# Fitting a minibinder to catechol 2,3-dioxygenase

How do you cover a small greasy patch on a protein when it is bordered by charged side chains and exposed backbone? Hydrocarbon is readily buried, but a polar group that loses its water needs a new partner. That is the problem posed by our site on bacterial catechol 2,3-dioxygenase, and we approach it with a helical minibinder of 94 residues.

Here is the target: MDLKLHHVNYSTKNVKALSDFYKSLFNLTPAHAGAHTQIVSQGYDGQVEFLTDGTTEFHIAPQDLGVAFRTKQSLNPLDRGHIAFRTDDIEAFKTMLNEKGIQFADYGVWAVGGWYQIFLQDPDGTIIEVHQVDYKEAG

And here is the starting binder: DELKEIFEDFLEILKDILEYFEDDDVDDELIEVFKEFAEEFEEAIDKGEMTRDKFDEIVDKVEDVLENYEDLQFVRFNFKNFVDKLEGDMDYLQ

Predicted starting complex, target first:
Amino acid sequence: MDLKLHHVNYSTKNVKALSDFYKSLFNLTPAHAGAHTQIVSQGYDGQVEFLTDGTTEFHIAPQDLGVAFRTKQSLNPLDRGHIAFRTDDIEAFKTMLNEKGIQFADYGVWAVGGWYQIFLQDPDGTIIEVHQVDYKEAG
Amino acid sequence: DELKEIFEDFLEILKDILEYFEDDDVDDELIEVFKEFAEEFEEAIDKGEMTRDKFDEIVDKVEDVLENYEDLQFVRFNFKNFVDKLEGDMDYLQ
């Protein structure tokens, strides 16, 4: 399986202020006009600003301290943010985590259309997303 | 100040848990107990009694209550994870 750093998520109480900060100092622009379709009906309806520097995406998201409660999940990816890796084989990655005894929160296709998302913690408690795009829910 | 923001975030966690309990129609006694936790903590903020002892007291009460609810351990884990972050924030201020 292939793994690449894809984005950082900044979960914030003030999306506009933080987005303007990064746009102003780091020349970030909107990522892929219309490329990301948010799913807002599965426990998180915050309007995310998807930004990029041309290589890496920066997701400026409204903080939501209750989202893990509403989704009945053990980890909250929108309390202080997370880093995210993209894989071509999320099922192989989950299998590896199980073999290593590493716990993870299995969100499935959740906040972004076609993305199968899981979340785990590093030893310091930093939240890490791992996702596969173009995931076919019927399979 | 920064300490007040930490305490307000903790109060928000208590209220978010309470809202989930009310929406999911959990045990009425649990709902009543969490209402008391949120009210007690909010009163402490209003009186300017934002102390580590008060924070620890409410954390202990929440953990004690949730420990026995097998179906709510995901709530307990989320609560503990965020409390650990708030404790780190308070330690940084010292």
């Amino acid at each position: 399986m292939d793994l690449k750093l894809h984005h950082v998520n900044y979960s914030t109480k003030n999306v506009k202020a933080l987005s303007d900060f990064y746009k102003s100092l780091f020349n970030l622009t909107p990522a892929h006009a219309g490329a990301h379709t948010q799913i807002v009906s599965q426990g998180y309806d915050g309007q995310v600003e998807f930004l990029t520097d041309g290589t890496t995406e920066f997701h400026i998201a409204p903080q939501d301290l209750g989202v893990a409660f509403r989704t009945k999940q053990s980890l909250n990816p929108l309390d202080r943010g997370h880093i995210a890796f993209r894989t071509d084989d999320i099922e192989a990655f989950k299998t590896m985590l199980n073999e290593k005894g590493i716990q993870f929160a299995d969100y499935g296709v959740w906040a972004v259309g076609g993305w199968y998302q899981i979340f785990l913690q590093d030893p310091d408690g930093t939240i890490i997303e791992v996702h596969q795009v173009d995931y076919k829910e019927a399979g | 100040d920064e300490l007040k923001e930490i305490f307000e975030d903790f109060l928000e966690i208590l209220k978010d848990i309470l809202e989930y309990f009310e929406d999911d129609d959990v045990d009425d006694e649990l709902i009543e107990v969490f209402k008391e936790f949120a009210e007690e903590f909010e009163e402490a903020i209003d009186k300017g009694e934002m102390t580590r002892d008060k924070f620890d007291e409410i954390v202990d009460k929440v953990e004690d209550v949730l420990e026995n609810y097998e179906d709510l351990q995901f709530v307990r884990f989320n609560f503990k994870n965020f409390v650990d972050k708030l404790e780190g924030d308070m330690d940084y201020l010292q």

Every structure and verdict here is a computed prediction about the interface, untested by experiment.

At the start, the binder's first and fourth helices lie against target Leu65 and Phe69, with salt bridges to target Lys13, Lys72, Asp79 and Arg80 around them. Each round makes changes to the binder and is compared with the parent, the best design so far.

## Round 1

We begin with p.Phe74Tyr + p.Asn81His, and the pair ranks worse. On the fourth helix, binder Phe74 rests against target Phe69, Lys72 and Gln73; tyrosine keeps only Lys72 and adds Ser74. The histidine gains a hydrogen bond to target Gln121 and touches Ile127. Perhaps the lost aromatic packing outweighs those gains, but we cannot separate the two changes.

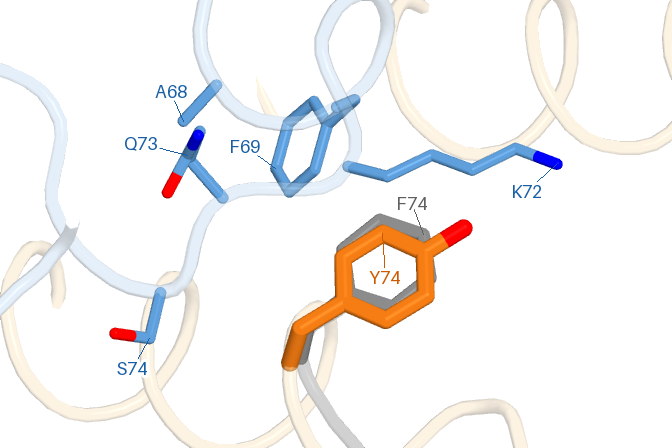
Here is p.Phe74Tyr, old side chain gray and new orange, with target residues including Phe69, Lys72 and Ser74 in blue. The close-ups each come from a single predicted structure, whose polar contacts are dashed; the description keeps to bonds found in a majority of the models.

## Round 2

For p.Leu86Lys + p.Asp89Ser, the predicted effect is strongly negative. Binder Leu86 only grazes target Arg80, whereas Asp89 forms a salt bridge with it. Neither replacement holds a lasting contact. Removing an acid and adding a base near an arginine plausibly makes this end of the helix less welcome.

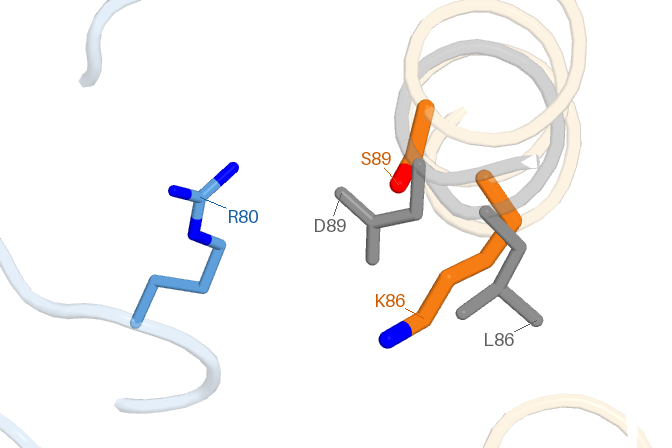
We see p.Leu86Lys + p.Asp89Ser with target Arg80.

## Round 3

Now p.Asp89Lys comes alone, and it ranks far worse. The acid that pairs with target Arg80 becomes a positive charge, and the binder can no longer be placed reliably. We have no new contacts to read, though a lost salt bridge and charge repulsion are reasonable suspects.

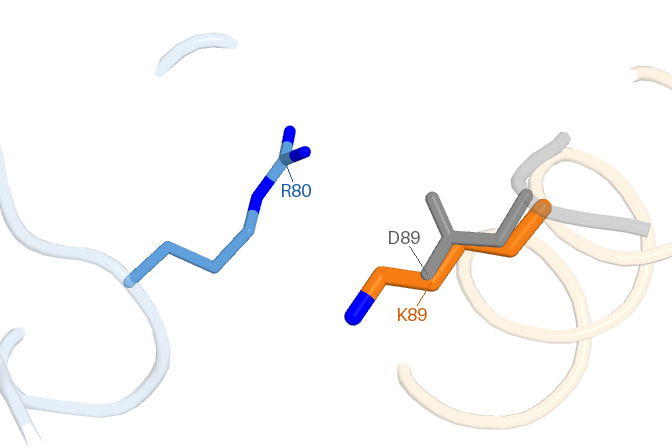
The change p.Asp89Lys is drawn with target Arg80.

## Round 4

With p.Phe74Trp + p.Phe82Gln, the design is expected to be a stronger binder. Tryptophan keeps the contacts with target Phe69, Lys72 and Gln73, using a broader ring. Binder Phe82 lies against target Leu65 and Asp79; glutamine stays beside Asp79 and hydrogen-bonds to Asn76 and the Leu65 backbone.

An amide seems well matched to that polar stretch, but either change could supply the gain. Both enter the new parent.

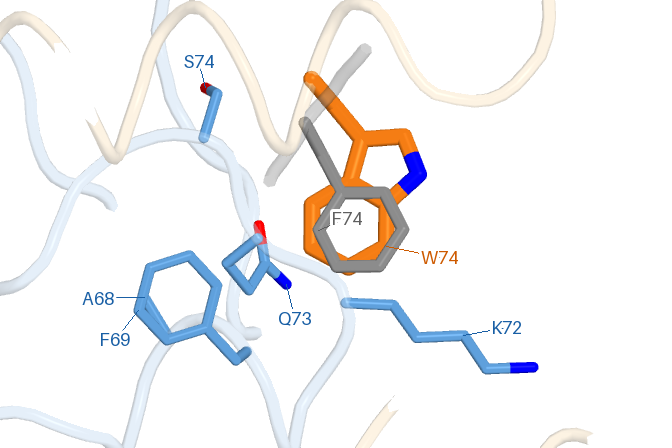
This view places p.Phe74Trp among target Phe69, Lys72 and Gln73.

## Round 5

The combination p.Asp24Tyr + p.Lys85Tyr ranks far worse than that parent. Binder Asp24 and Lys85 form salt bridges with target Lys72 and Asp79, respectively. The tyrosines lean on target Lys72 and Arg80 but bring no charge, and binder Asp89 loses its bridge to Arg80 too. Packing appears to be a poor substitute for these ion pairs.

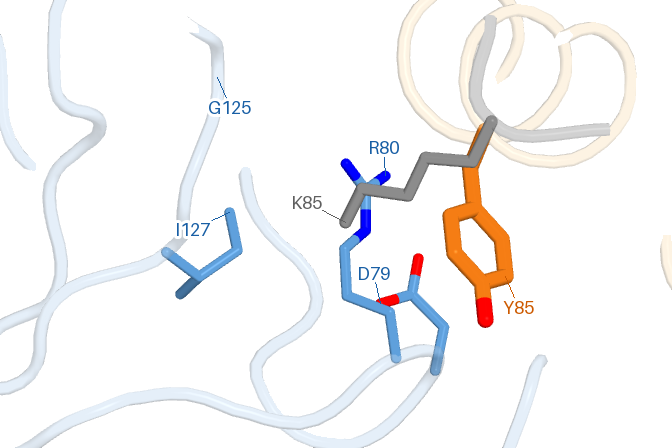
Target Asp79 and Arg80 accompany p.Lys85Tyr.

## Round 6

Next is p.Asp9Asn + p.Lys85Val, whose predicted effect is negative. On the first helix, Asp9 pairs with target Lys13 and touches Leu65, while asparagine holds neither. Valine reaches target Leu65 but gives up the lysine's bridge to Asp79. Binder Asp16 finds a new salt bridge with target Arg70, apparently too little compensation.

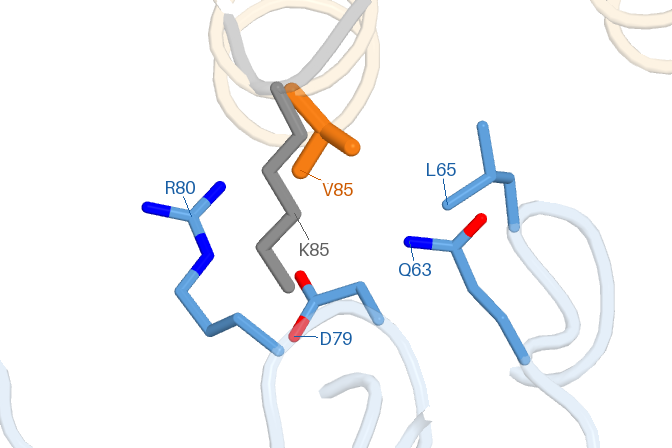
With the old binder overlaid on the new pose, p.Lys85Val appears alongside target Leu65, Asp79 and Arg80.

## Round 7

The single change p.Tyr20Phe leaves the ranking about the same. Either ring lies against target Phe69 and Lys72, which suggests that the hydroxyl contributes little. The parent keeps its tyrosine.

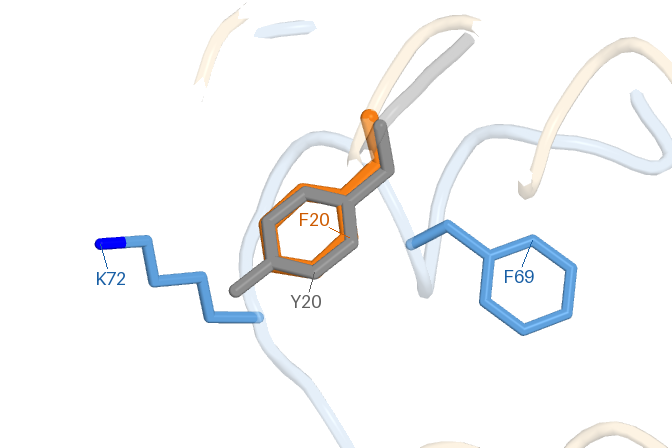
Here p.Tyr20Phe sits beside target Phe69 and Lys72.

## Round 8

Take p.Asp16Pro + p.Gln82Thr, and we expect a much weaker binder. Proline touches target Gly66 and Phe69 but loses the aspartate's hydrogen bond to the Gly66 backbone. Lacking an amide hydrogen, it may also strain the first helix. The short threonine, meanwhile, keeps none of glutamine's contacts with target Leu65, Asn76 and Asp79.

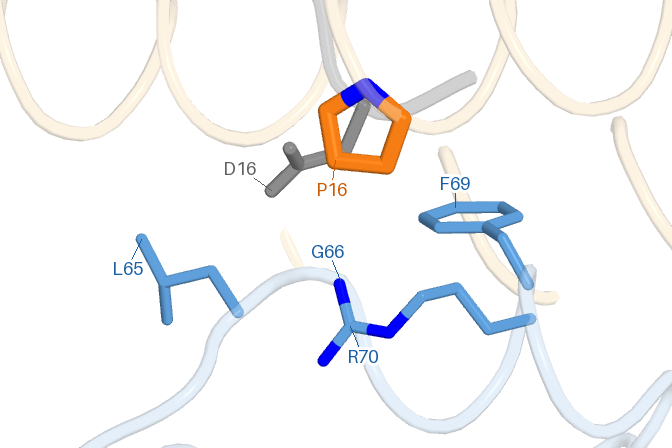
This close-up shows p.Asp16Pro with target Gly66 and Phe69.

## Round 9

The predicted effect of p.Gln82Tyr + p.Lys85Trp is strongly negative. Tyrosine lies against target Leu65 and Asp79 without glutamine's hydrogen bonds. Tryptophan retains the lysine's contact with target Arg80 but cannot form its salt bridge. One likely cost is that target Asp79 now has an aromatic neighbour and has lost its charged partner.

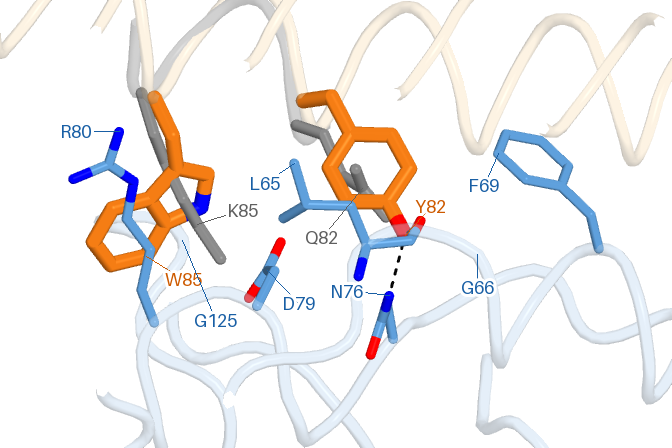
We see p.Gln82Tyr + p.Lys85Trp around target Leu65, Asn76, Asp79 and Arg80.

## Round 10

With p.Asp9Thr + p.Asp16Thr, the design ranks worse. At binder position 9, the salt bridge to target Lys13 becomes a hydrogen bond, and the Leu65 contact goes. Binder Thr16 still touches target Gly66 but no longer bonds to its backbone. Threonine branches close to the main chain, so the pair may also make the first helix less stable.

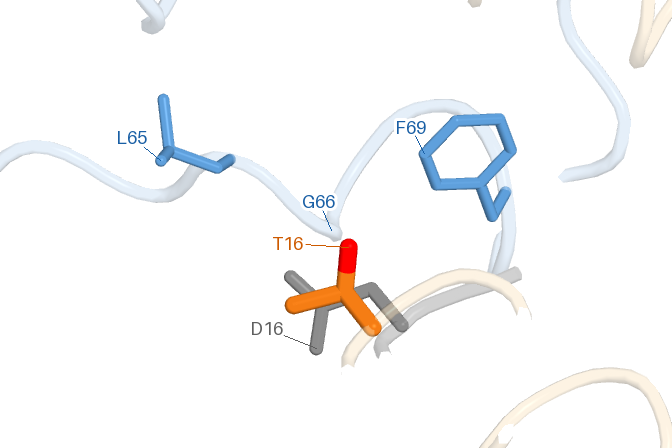
Target Leu65, Gly66 and Phe69 frame p.Asp16Thr.

## Round 11

Then comes p.Ile13Leu + p.Asp89Glu, which ranks far worse. Binder Ile13 spans target Leu65 and Phe69, while leucine reaches only Phe69. Glutamate preserves the negative charge yet makes no stable contact with target Arg80. Both substitutions look conservative on paper, so the result suggests that shape and reach matter as well as chemical class.

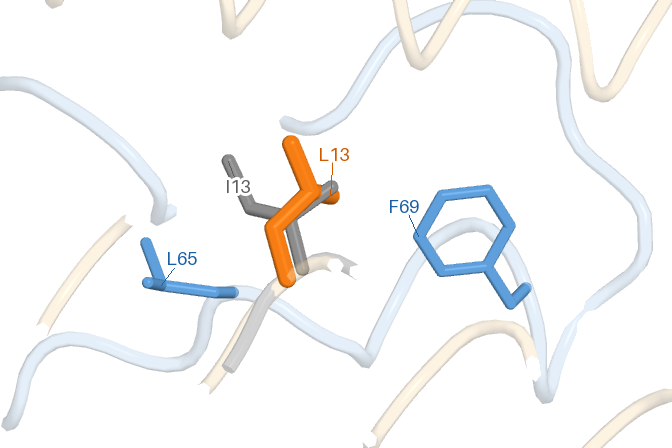
The change p.Ile13Leu is shown with target Leu65 and Phe69.

## Round 12

A design carrying p.Ile13Met + p.Tyr20Lys is expected to be a far weaker binder. In the parent, both positions help cover target Phe69, with binder Tyr20 also lying along target Lys72. The variant has no trustworthy modelled placement. We can only speculate that flexible chains cover the patch poorly, or that the two lysines repel.

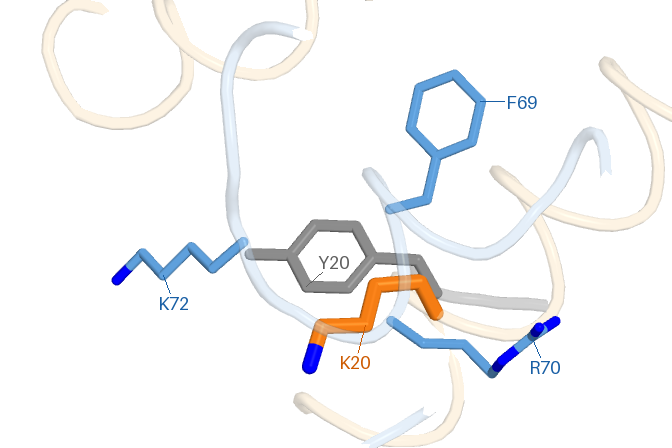
Here is p.Tyr20Lys with target Phe69, Arg70 and Lys72.

## Round 13

On its own, p.Asp16Ser has a positive predicted effect. Aspartate hydrogen-bonds to the backbone of target Gly66; serine gives that up and touches Phe69. Over on the fourth helix, binder Asn78 switches its hydrogen bond from the backbone of target Gln73 to that of Asn76, and binder Asn81 gains one to target Gln121.

A small, uncharged residue may let the whole interface settle differently. Serine joins the parent.

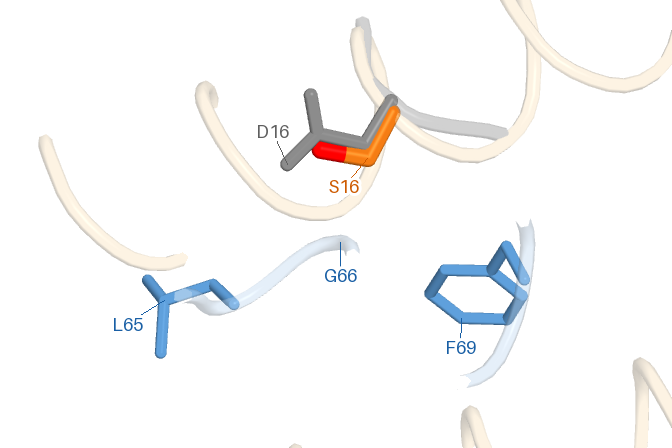
This view shows p.Asp16Ser near target Leu65, Gly66 and Phe69.

## Round 14

After p.Ile31Arg + p.Asn81Gln, the ranking is essentially unchanged. Position 31, on the binder's second helix, has no persistent target contact in either form. Glutamine at 81 trades the hydrogen bond to target Gln121 for bonds to Asp79 and the Asn76 backbone. That may be an even exchange, and we keep neither change.

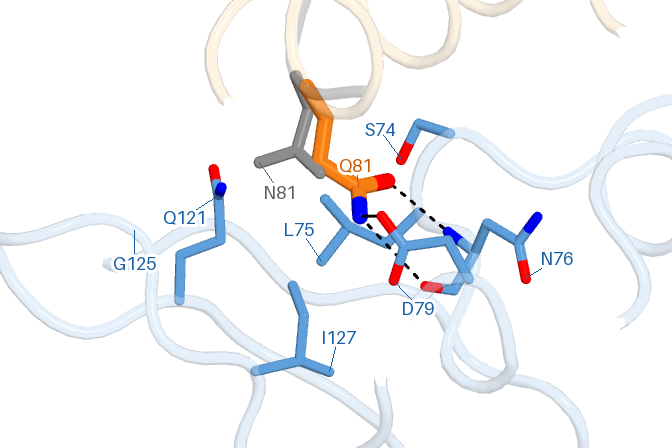
Target Leu75, Asn76, Asp79 and Gln121 surround p.Asn81Gln.

## Round 15

For p.Asn78Phe + p.Lys85Arg, the prediction is a weaker binder. Phenylalanine meets target Ala68, Phe69 and Ser74 but cannot make asparagine's hydrogen bond to the Asn76 backbone. Arginine loses the lysine's bridge to target Asp79 and puts its positive charge close to Arg80. The binder also shifts, and its Asp9 parts from target Lys13, so the cost may be spread widely.

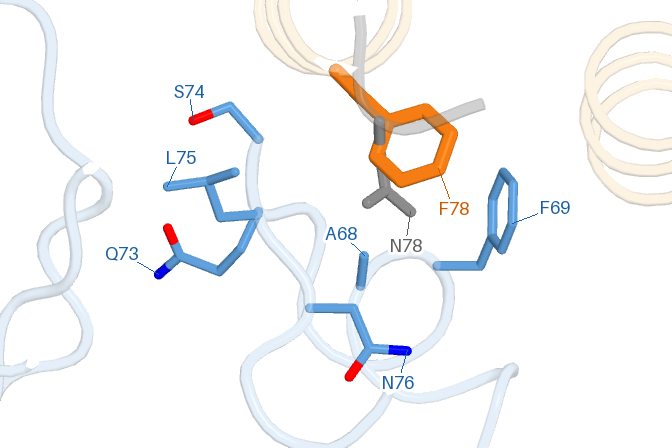
We see p.Asn78Phe with target Ala68, Phe69, Ser74 and Asn76.

## Round 16

Now consider p.Val75Ala + p.Phe77Gln, which ranks better. Alanine touches target Phe69 just as valine does. Glutamine keeps phenylalanine's contact with target Ser74 and lets go of Leu75. Nearby, binder Trp74 gains contact with target Ser74, binder Asn78 forms a backbone-to-backbone hydrogen bond with that same serine, and binder Asn81 bonds to the backbone of target Gly125.

Less bulk may let the helix sit more snugly against the target's loop, though neither change is tested alone. We carry both forward.

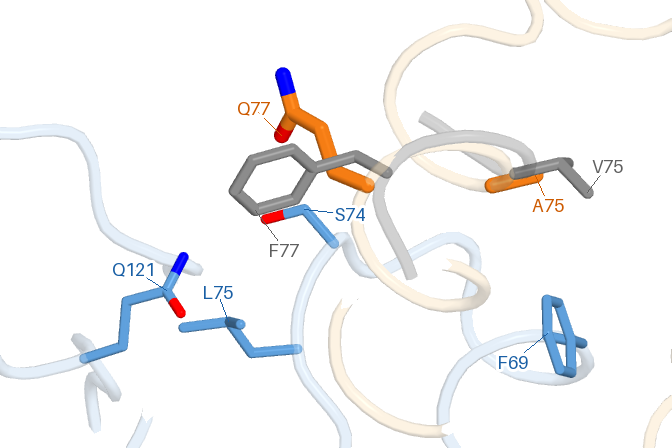
Here p.Val75Ala + p.Phe77Gln is drawn with target Phe69, Ser74 and Leu75.

## Round 17

The pair p.Asp9Ser + p.Ile13Val has a negative predicted effect. Serine offers target Lys13 a hydrogen bond in place of a salt bridge and no longer touches Leu65. Valine still spans target Leu65 and Phe69, with less hydrocarbon than isoleucine. Either the missing charge or thinner packing could be responsible.

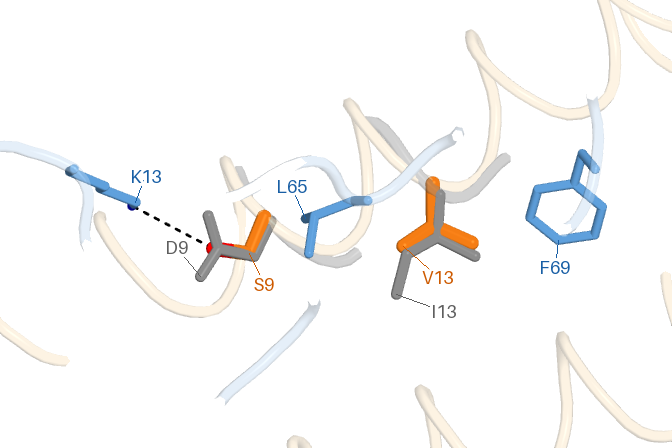
Target Lys13, Leu65 and Phe69 appear with p.Asp9Ser + p.Ile13Val.

## Round 18

With p.Asn78Leu + p.Gln82Met, the design ranks about level with the parent. Both positions lose their hydrogen bonds to the target. Leucine, however, extends its packing to target Leu75 and Asn76, while methionine lies against Leu65 and Asp79. Nonpolar contact can apparently make up for the amides here, but the parent stays as it is.

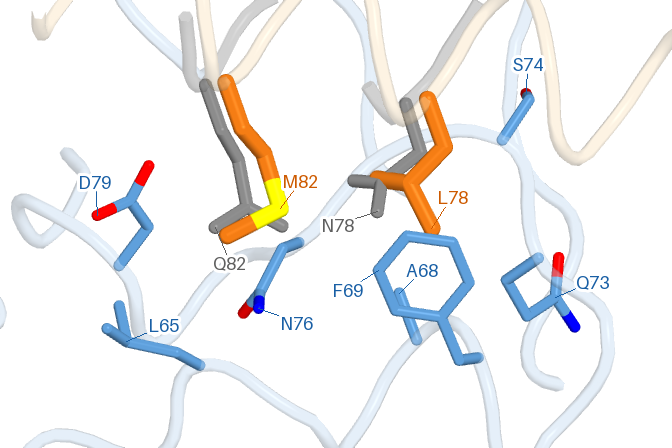
This close-up sets p.Asn78Leu + p.Gln82Met among target Leu65, Phe69, Asn76 and Asp79.

## Round 19

The changes p.Asn78Met + p.Leu86Asn rank far worse. Methionine keeps contact with target Ala68, Phe69 and Ser74, but the hydrogen bonds to the Ser74 and Asn76 backbone go. Binder Asn86 bonds to target Arg80, which leucine only brushes, while binder Asn81 loses target Leu75 and Gln121.

Unlike leucine at 78, methionine adds no packing partners to offset the lost bonds, and asparagine at 86 may weaken the helix. The contacts alone do not explain so large a drop.

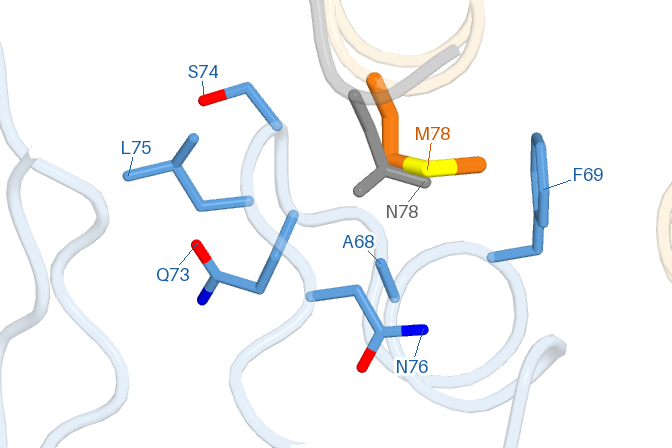
The change p.Asn78Met is shown beside target Ala68, Phe69, Ser74 and Asn76.

## What this target asks of a binder

The best design comes from round 16 and ranks far better than the start, with a confidently predicted interface. It carries p.Asp16Ser + p.Phe74Trp + p.Val75Ala + p.Phe77Gln + p.Phe82Gln.

Its sequence is: DELKEIFEDFLEILKSILEYFEDDDVDDELIEVFKEFAEEFEEAIDKGEMTRDKFDEIVDKVEDVLENYEDLQWARQNFKNQVDKLEGDMDYLQ

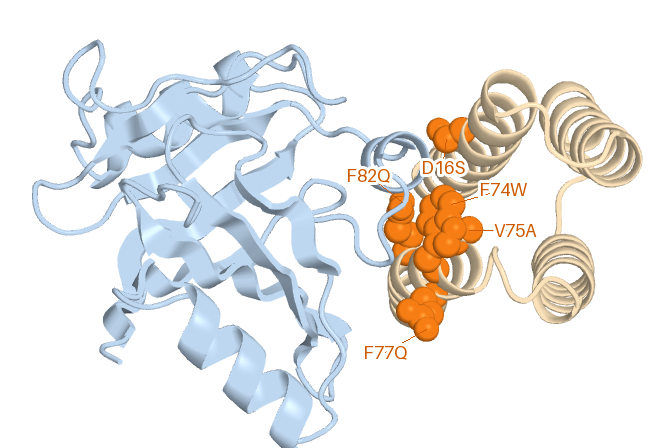
The whole final complex shows the target in pale blue and the binder in pale orange, with side chains that differ from the start as orange spheres.

The predictions favor a hydrophobic cover over target Leu65 and Phe69, supplied by binder Ile13, Ile17, Trp74, Ala75 and an aromatic ring at 20, where tyrosine and phenylalanine serve equally. Beside that cover, position 16 does best as a small serine.

Along the target's loops, the favored binder presents amides: Gln77 for contact, and Asn78, Asn81 and Gln82 for hydrogen bonds, largely to backbone. There is some latitude, since designs with Gln81, or with Leu78 and Met82 together, hold their rank.

At the rim, the predictions favor three charge pairs: binder Asp9 with target Lys13, binder Lys85 with target Asp79, and binder Asp89 with target Arg80. Every design that replaces one of these binder residues ranks lower, even when the charge is preserved, although only position 89 is tested alone.

Above all, the predictions argue against a positive charge facing target Arg80. With the caution that paired changes require, they also discourage proline in the first helix, replacing binder Ile13, and trading a rim salt bridge for an aromatic ring.